# Mutations in a minibinder against a DUF6455 domain protein

The target is a DUF6455 domain-containing protein from Rhodobacterales.

Target sequence: MDGSPDRLGDLSRHFWLARSVARVMGLNLSECIARGKLTEDQYARMITRCRAGGCAVMCEAWLATQTSRCDKAPSHCAIAEDLNRLAK

Starting binder: NKKKKKKKLSAAEQAAFEFRILLNLVRFSIIVDALAEESVESEEDEAIYDREFKESLEEIQEEAEDAGGEISEEELEEIADEAVEKFLAARQ

All structures and binding outcomes here are computed predictions, not measurements.

## V26I and E46Q

V26, in the binder's first helix, rests against target E40 and Y43; E46, in the second, only grazes target R23. Together, V26I and E46Q are expected to raise affinity. I26 additionally reaches target F15 and A44, and Q46 settles against R23. The extra methyl group may fill space, though neither mutation is isolated. This candidate becomes the parent.

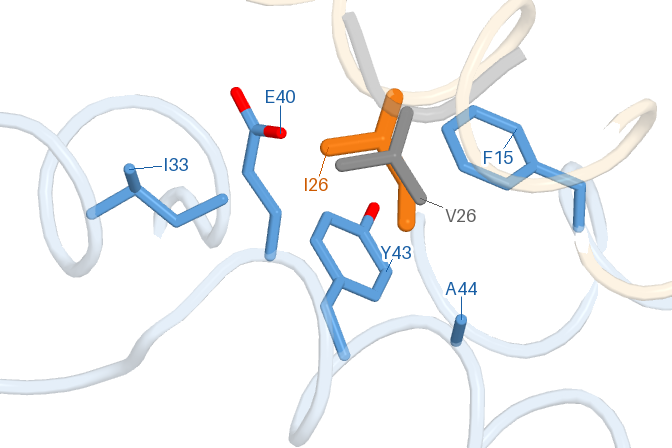
V26I beside target F15, I33, E40, Y43 and A44, with the old side chain gray, the new one orange and target residues blue. Only one of the repeated predictions is pictured each time, with dashes for its possible hydrogen bonds; the discussion ignores those that don't recur across predictions.

## L25N, Q46I, L57I and E65V

Binder L25 contacts target F15, Q46 contacts R23, L57 contacts F15 and W16, and E65 contacts L8. Introducing these mutations gives a large decline in predicted binding, with no reliable placement of the binder. Polar asparagine beside the F15 ring is a plausible cause. The parent stays.

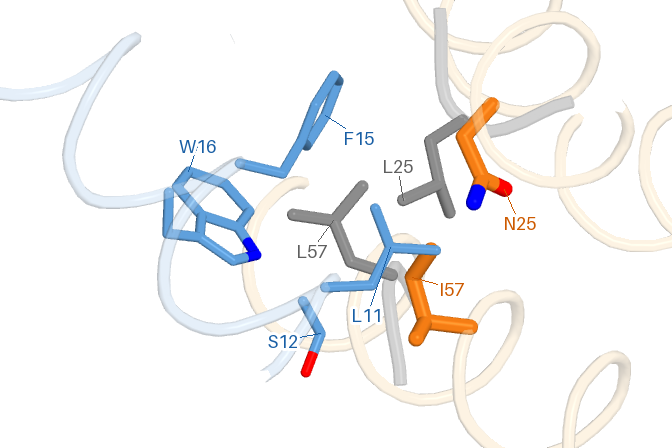
L25N and L57I with target L11, S12, F15 and W16.

## L22R and Q61I

Binder L22 sits among target L11, A44 and I47, while Q61 hydrogen-bonds to target S12 and the L8 backbone. The L22R/Q61I variant loses much of its predicted affinity and is dropped. R22 hydrogen-bonds to target T48 and the A44 backbone, but brings positive charge into a nonpolar patch near R51. I61 cannot make the glutamine's hydrogen bonds. Both changes probably cost something.

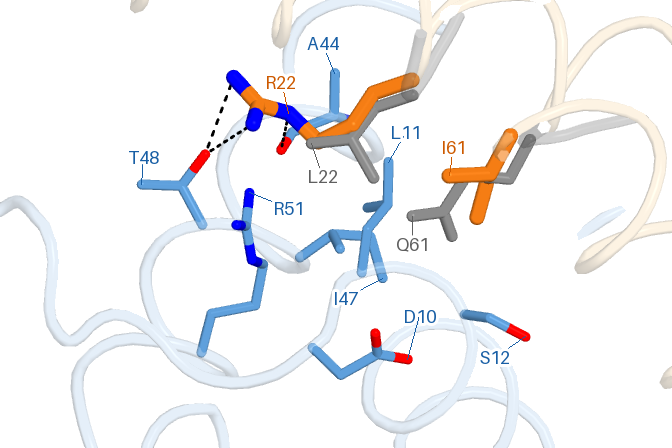
L22R and Q61I with target D10, L11, S12, A44, I47, T48 and R51.

## I30N and F53W

Binder I30 touches target S30 and I33, and F53 lies against target F15, W16 and R19. For I30N with F53W, the predicted outcome is a loss of affinity, so the parent stands. W53 keeps the same neighbors, whereas N30 hydrogen-bonds to S30 but leaves I33. The lost nonpolar contact is a likely reason, although the larger ring may also fit poorly.

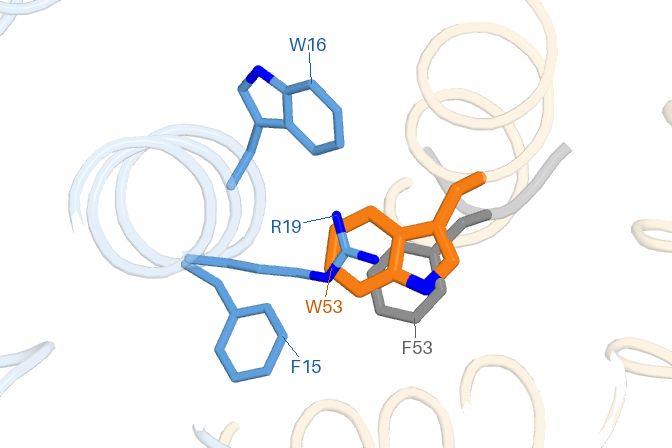
F53W with target F15, W16 and R19.

## L25I and L57I

Both binder leucines contact target F15, and L57 also meets W16. With L25I and L57I, predicted binding is flat. The isoleucines keep these contacts and I57 adds target S12, while backbone hydrogen bonds from binder S29 and Q61 lapse. Similar size and hydrophobicity apparently suffice, which also suggests that L57I was not the main problem in the earlier set. The parent is retained.

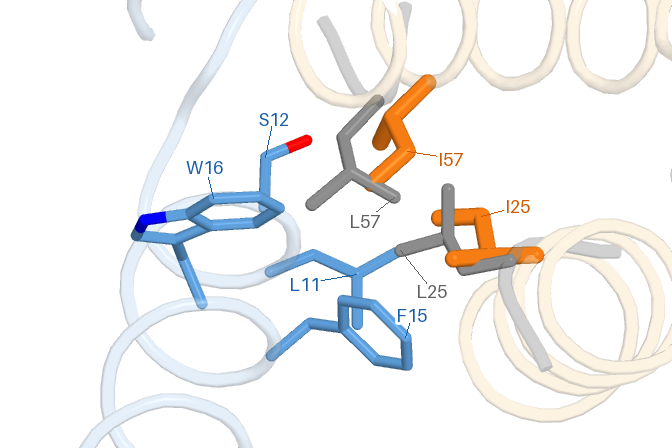
L57I and L25I with target L11, S12, F15 and W16.

## Y49F and L57Y

Binder Y49 only brushes target R19, while L57 adjoins target F15 and W16. Y49F and L57Y are expected to lower affinity and are not kept. F49 remains marginal. Y57 gains a hydrogen bond to R19, but binder F53 loses F15 and W16, suggesting that the tyrosine crowds its neighbor.

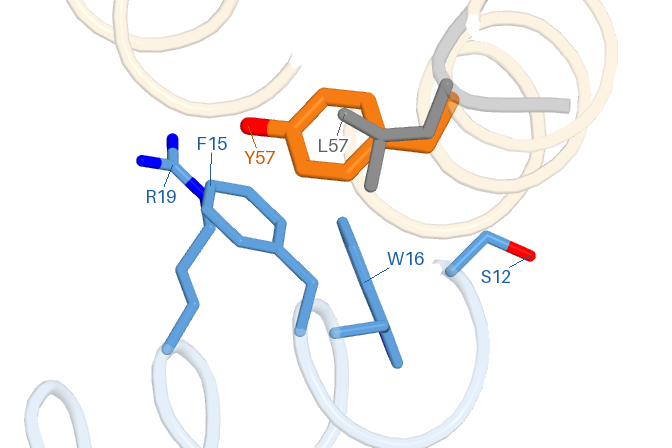
L57Y with target S12, F15, W16 and R19.

## R27Y, D50K, K54N and E65K

Binder R27 and D50 form salt bridges with target E40 and R23, respectively. D50 and K54 touch target W16, and E65 touches L8. These mutations produce a steep decline in predicted binding, and no dependable complex emerges. Removing the bridges and placing lysine near R23 could explain it. The parent stays.

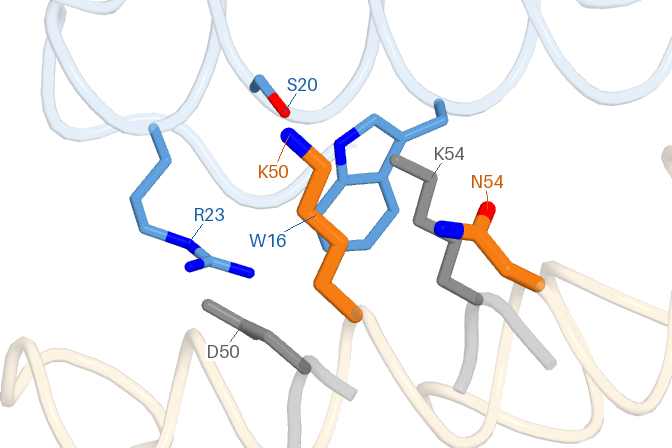
D50K and K54N, overlaid on the parent's pose, with target W16, S20 and R23.

## E18D, L22G, L57K and Q61R

Binder E18 pairs with target R7 and R51, L22 covers target L11, A44 and I47, L57 meets F15 and W16, and Q61 hydrogen-bonds around S12. This variant loses predicted affinity sharply, cannot be positioned with confidence and is discarded. Glycine presumably leaves a cavity and loosens the helix, while lysine and arginine put charge at closely fitted sites.

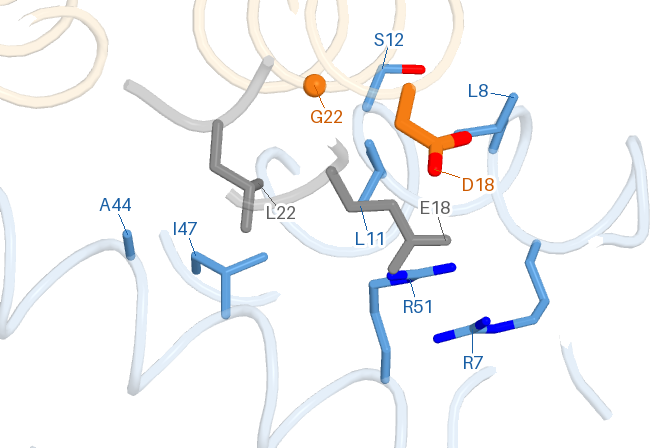
E18D and L22G, overlaid on the parent's pose, with target R7, L8, L11, S12, A44, I47 and R51.

## E18P and E65Y

Besides its salt bridges to target R7 and R51, binder E18 touches target L11; E65 touches L8. For E18P with E65Y, the prediction is essentially no change in affinity. P18 retains only L11, while Y65 keeps L8 and hydrogen-bonds to the target G3 backbone. Either the bridges matter little or new contacts offset them. The parent is unchanged.

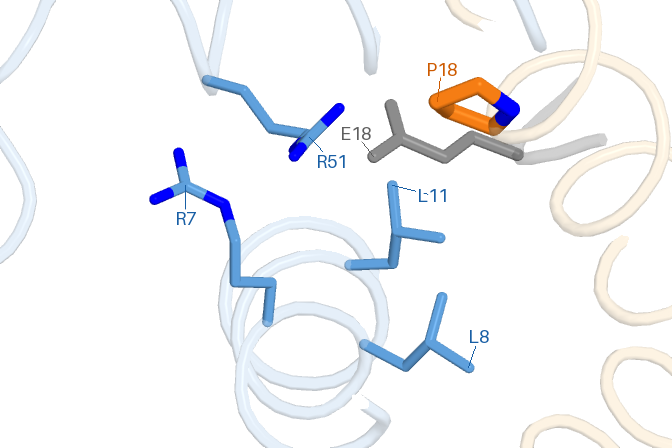
E18P with target R7, L8, L11 and R51.

## D33N and D50K

Binder D33 forms a salt bridge with target R19 and a hydrogen bond with S30; D50 pairs with target R23. With D33N and D50K, predicted binding is down, and the parent stands. N33 merely touches S30, and K50 makes no lasting target contact. These target arginines appear to favor acidic partners.

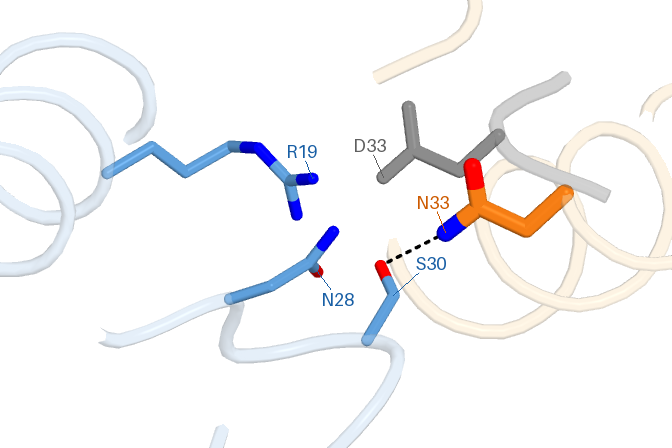
D33N with target R19, N28 and S30.

## I30M, E37A, D50E and Q61E

Binder I30 contacts target S30 and I33, E37 has no persistent partner, D50 meets target W16 and R23, and Q61 hydrogen-bonds around target S12. Together these mutations are expected to raise affinity. M30 preserves the isoleucine's contacts, A37 stays clear of the target, and the longer E50 pairs with R19 while lying along R23. E61 retains hydrogen bonds to S12 and adds contact with target G9. A carboxylate suits the free backbone NH groups where a helix begins, as the target's does here, but no single mutation can be credited. This candidate becomes the parent.

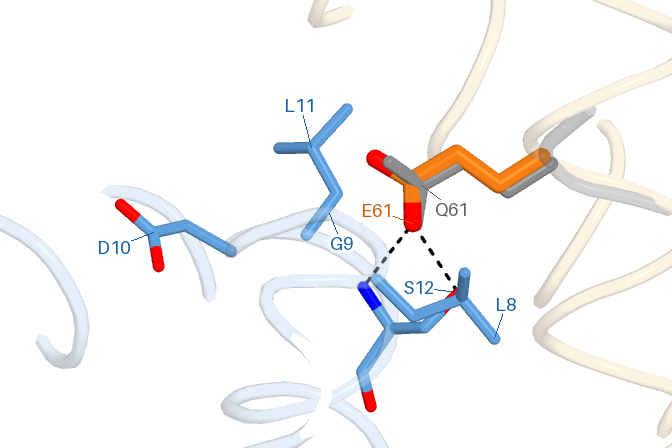
Q61E with target L8, G9, D10, L11 and S12.

## E18D and K54L

Binder E18 touches target L11 and pairs with R51, while K54 lies against target W16. Introducing E18D and K54L improves predicted binding. D18 keeps both interactions, and L54 contacts S12 as well as W16. Binder E50, L57 and E58 gain contacts with these same target residues, although binder R27 loses its bridge to E40. Leucine may seat the second helix more closely, but its effect is not isolated. Both mutations pass into the new parent.

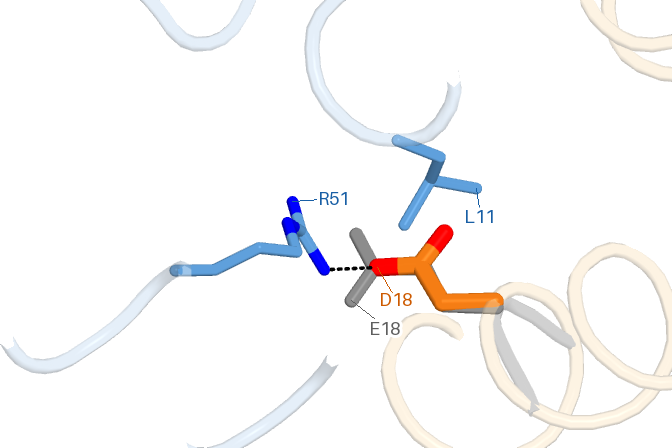
E18D with target L11 and R51.

## D18L, E50S, E58L and E62S

Binder D18 pairs with target R51, and E50 with R19 and R23. E58 makes a backbone hydrogen bond with target S12, and E62 touches L8. The variant suffers a large predicted loss of affinity and has no credible binding orientation. Stripping acids from a surface facing arginines is the likely cause, consistent with the earlier D50K candidates. The parent stays.

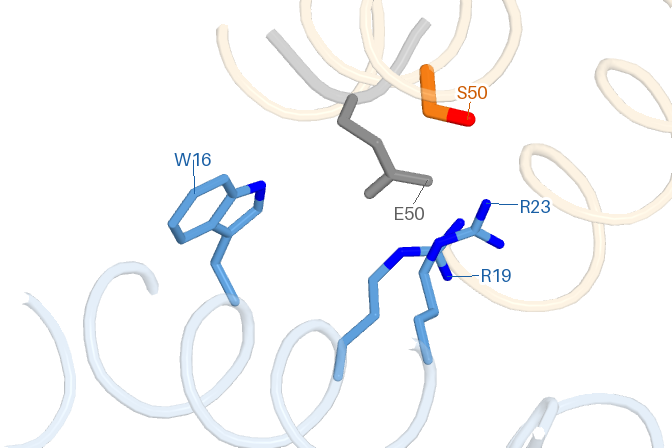
E50S, overlaid on the parent's pose, with target W16, R19 and R23.

## F53V and E58K

Binder F53 contacts target F15 and R19, and E58 has its backbone hydrogen bond with target S12. For F53V with E58K, predicted affinity is about the same. V53 gives up F15, K58 keeps the hydrogen bond, and binder R27 regains its bridge to target E40. An aromatic ring at position 53 seems dispensable in this setting. Neither mutation is adopted.

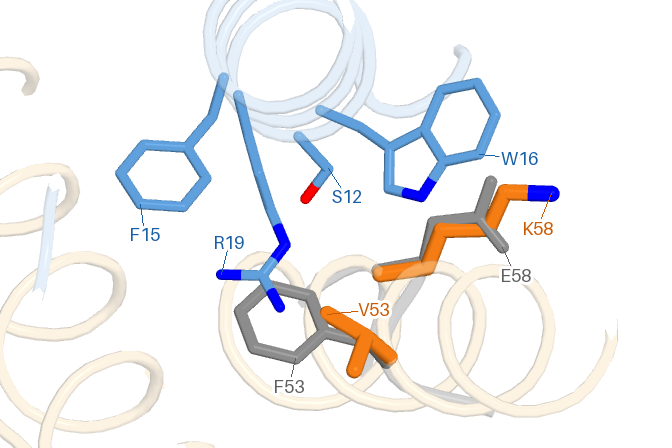
F53V and E58K with target S12, F15, W16 and R19.

## Q14R and N24L

Neither Q14 nor N24, both in the binder's first helix, consistently touches the target. With Q14R and N24L, predicted binding is flat. The replacements also stay out of contact, which probably explains the result. The parent is retained.

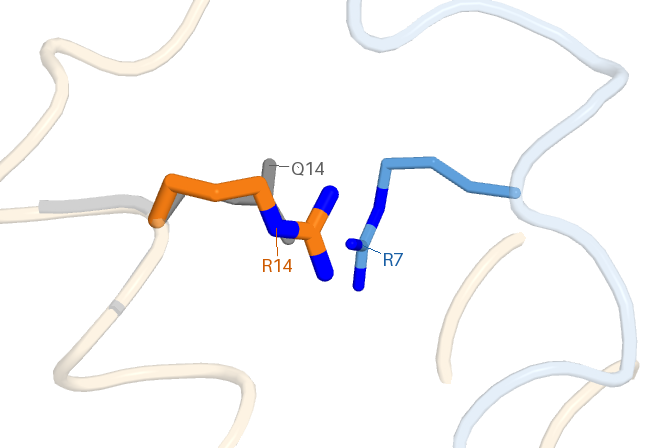
Q14R with target R7.

## E62D and E65A

Binder E62 and E65 both touch L8 in the target's N-terminal loop. E62D and E65A are expected to leave affinity intact. D62 keeps the contact and A65 loses it, suggesting that position 65 contributes little. The parent stays.

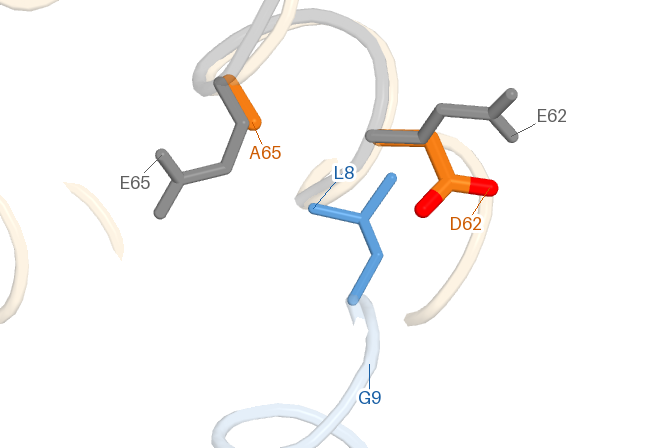
E62D and E65A with target L8 and G9.

## L25F and M30R

Binder L25 contacts target L11 and F15, and M30 spans target S30, I33 and A34. Introducing L25F and M30R brings a decline in predicted binding. F25 adds target S12, while R30 forms a salt bridge with E40 but leaves S30 and A34. As with I30N, a polar group may be a poor trade for nonpolar contact, though the bulk of F25 could also contribute. Neither mutation is kept.

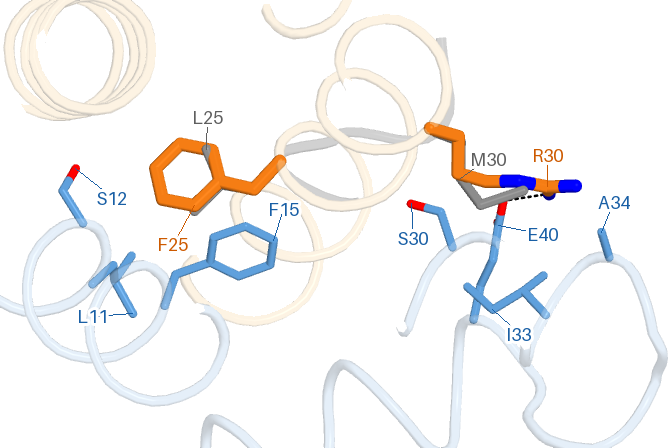
M30R and L25F with target L11, S12, F15, S30, I33, A34 and E40.

## Final design

The best design carries E18D, V26I, I30M, E37A, E46Q, D50E, K54L and Q61E. It is predicted to bind far better than the starting binder, with a confidently modelled interface.

Final binder: NKKKKKKKLSAAEQAAFDFRILLNLIRFSMIVDALAAESVESEEDQAIYEREFLESLEEIEEEAEDAGGEISEEELEEIADEAVEKFLAARQ

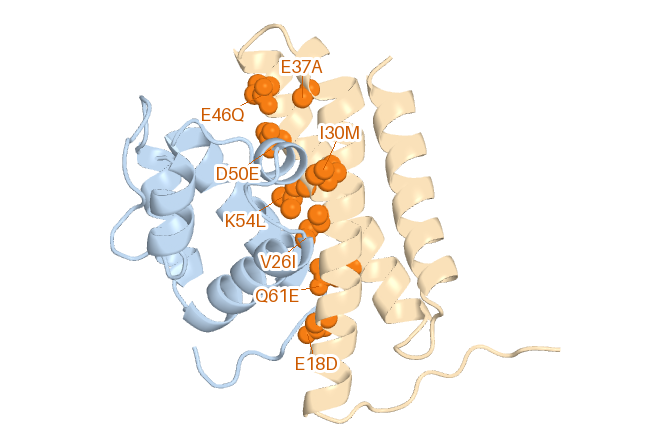
The final complex, with the target pale blue, the binder pale orange and side chains that differ from the start as orange spheres.

## What the target wants

The predictions favor a core of medium-sized, nonpolar side chains. On the binder's first helix, L22 covers target L11, A44 and I47; L25 and I26 meet F15; and M30 meets I33 and A34. On the second, L54 lies against target W16 and L57 against F15. Isoleucine is tolerated at binder positions 25 and 57.

Around this core, the predictions favor acids: binder D33 and E50 facing target R19 and R23, and E61 accepting hydrogen bonds from the target backbone between G9 and S12. Binder D18 pairs with target R51, though that bridge appears less essential. Binder positions 14, 24, 58 and 65 accept some substitutions, and position 53 accepts valine.

The changes to avoid, all inferred from combined mutations, are polar or charged residues at binder positions 22, 25, 30 and 57, glycine at 22, larger rings at 25, 53 and 57, and loss of the acids at 33 and 50 or the hydrogen-bond acceptor at 61.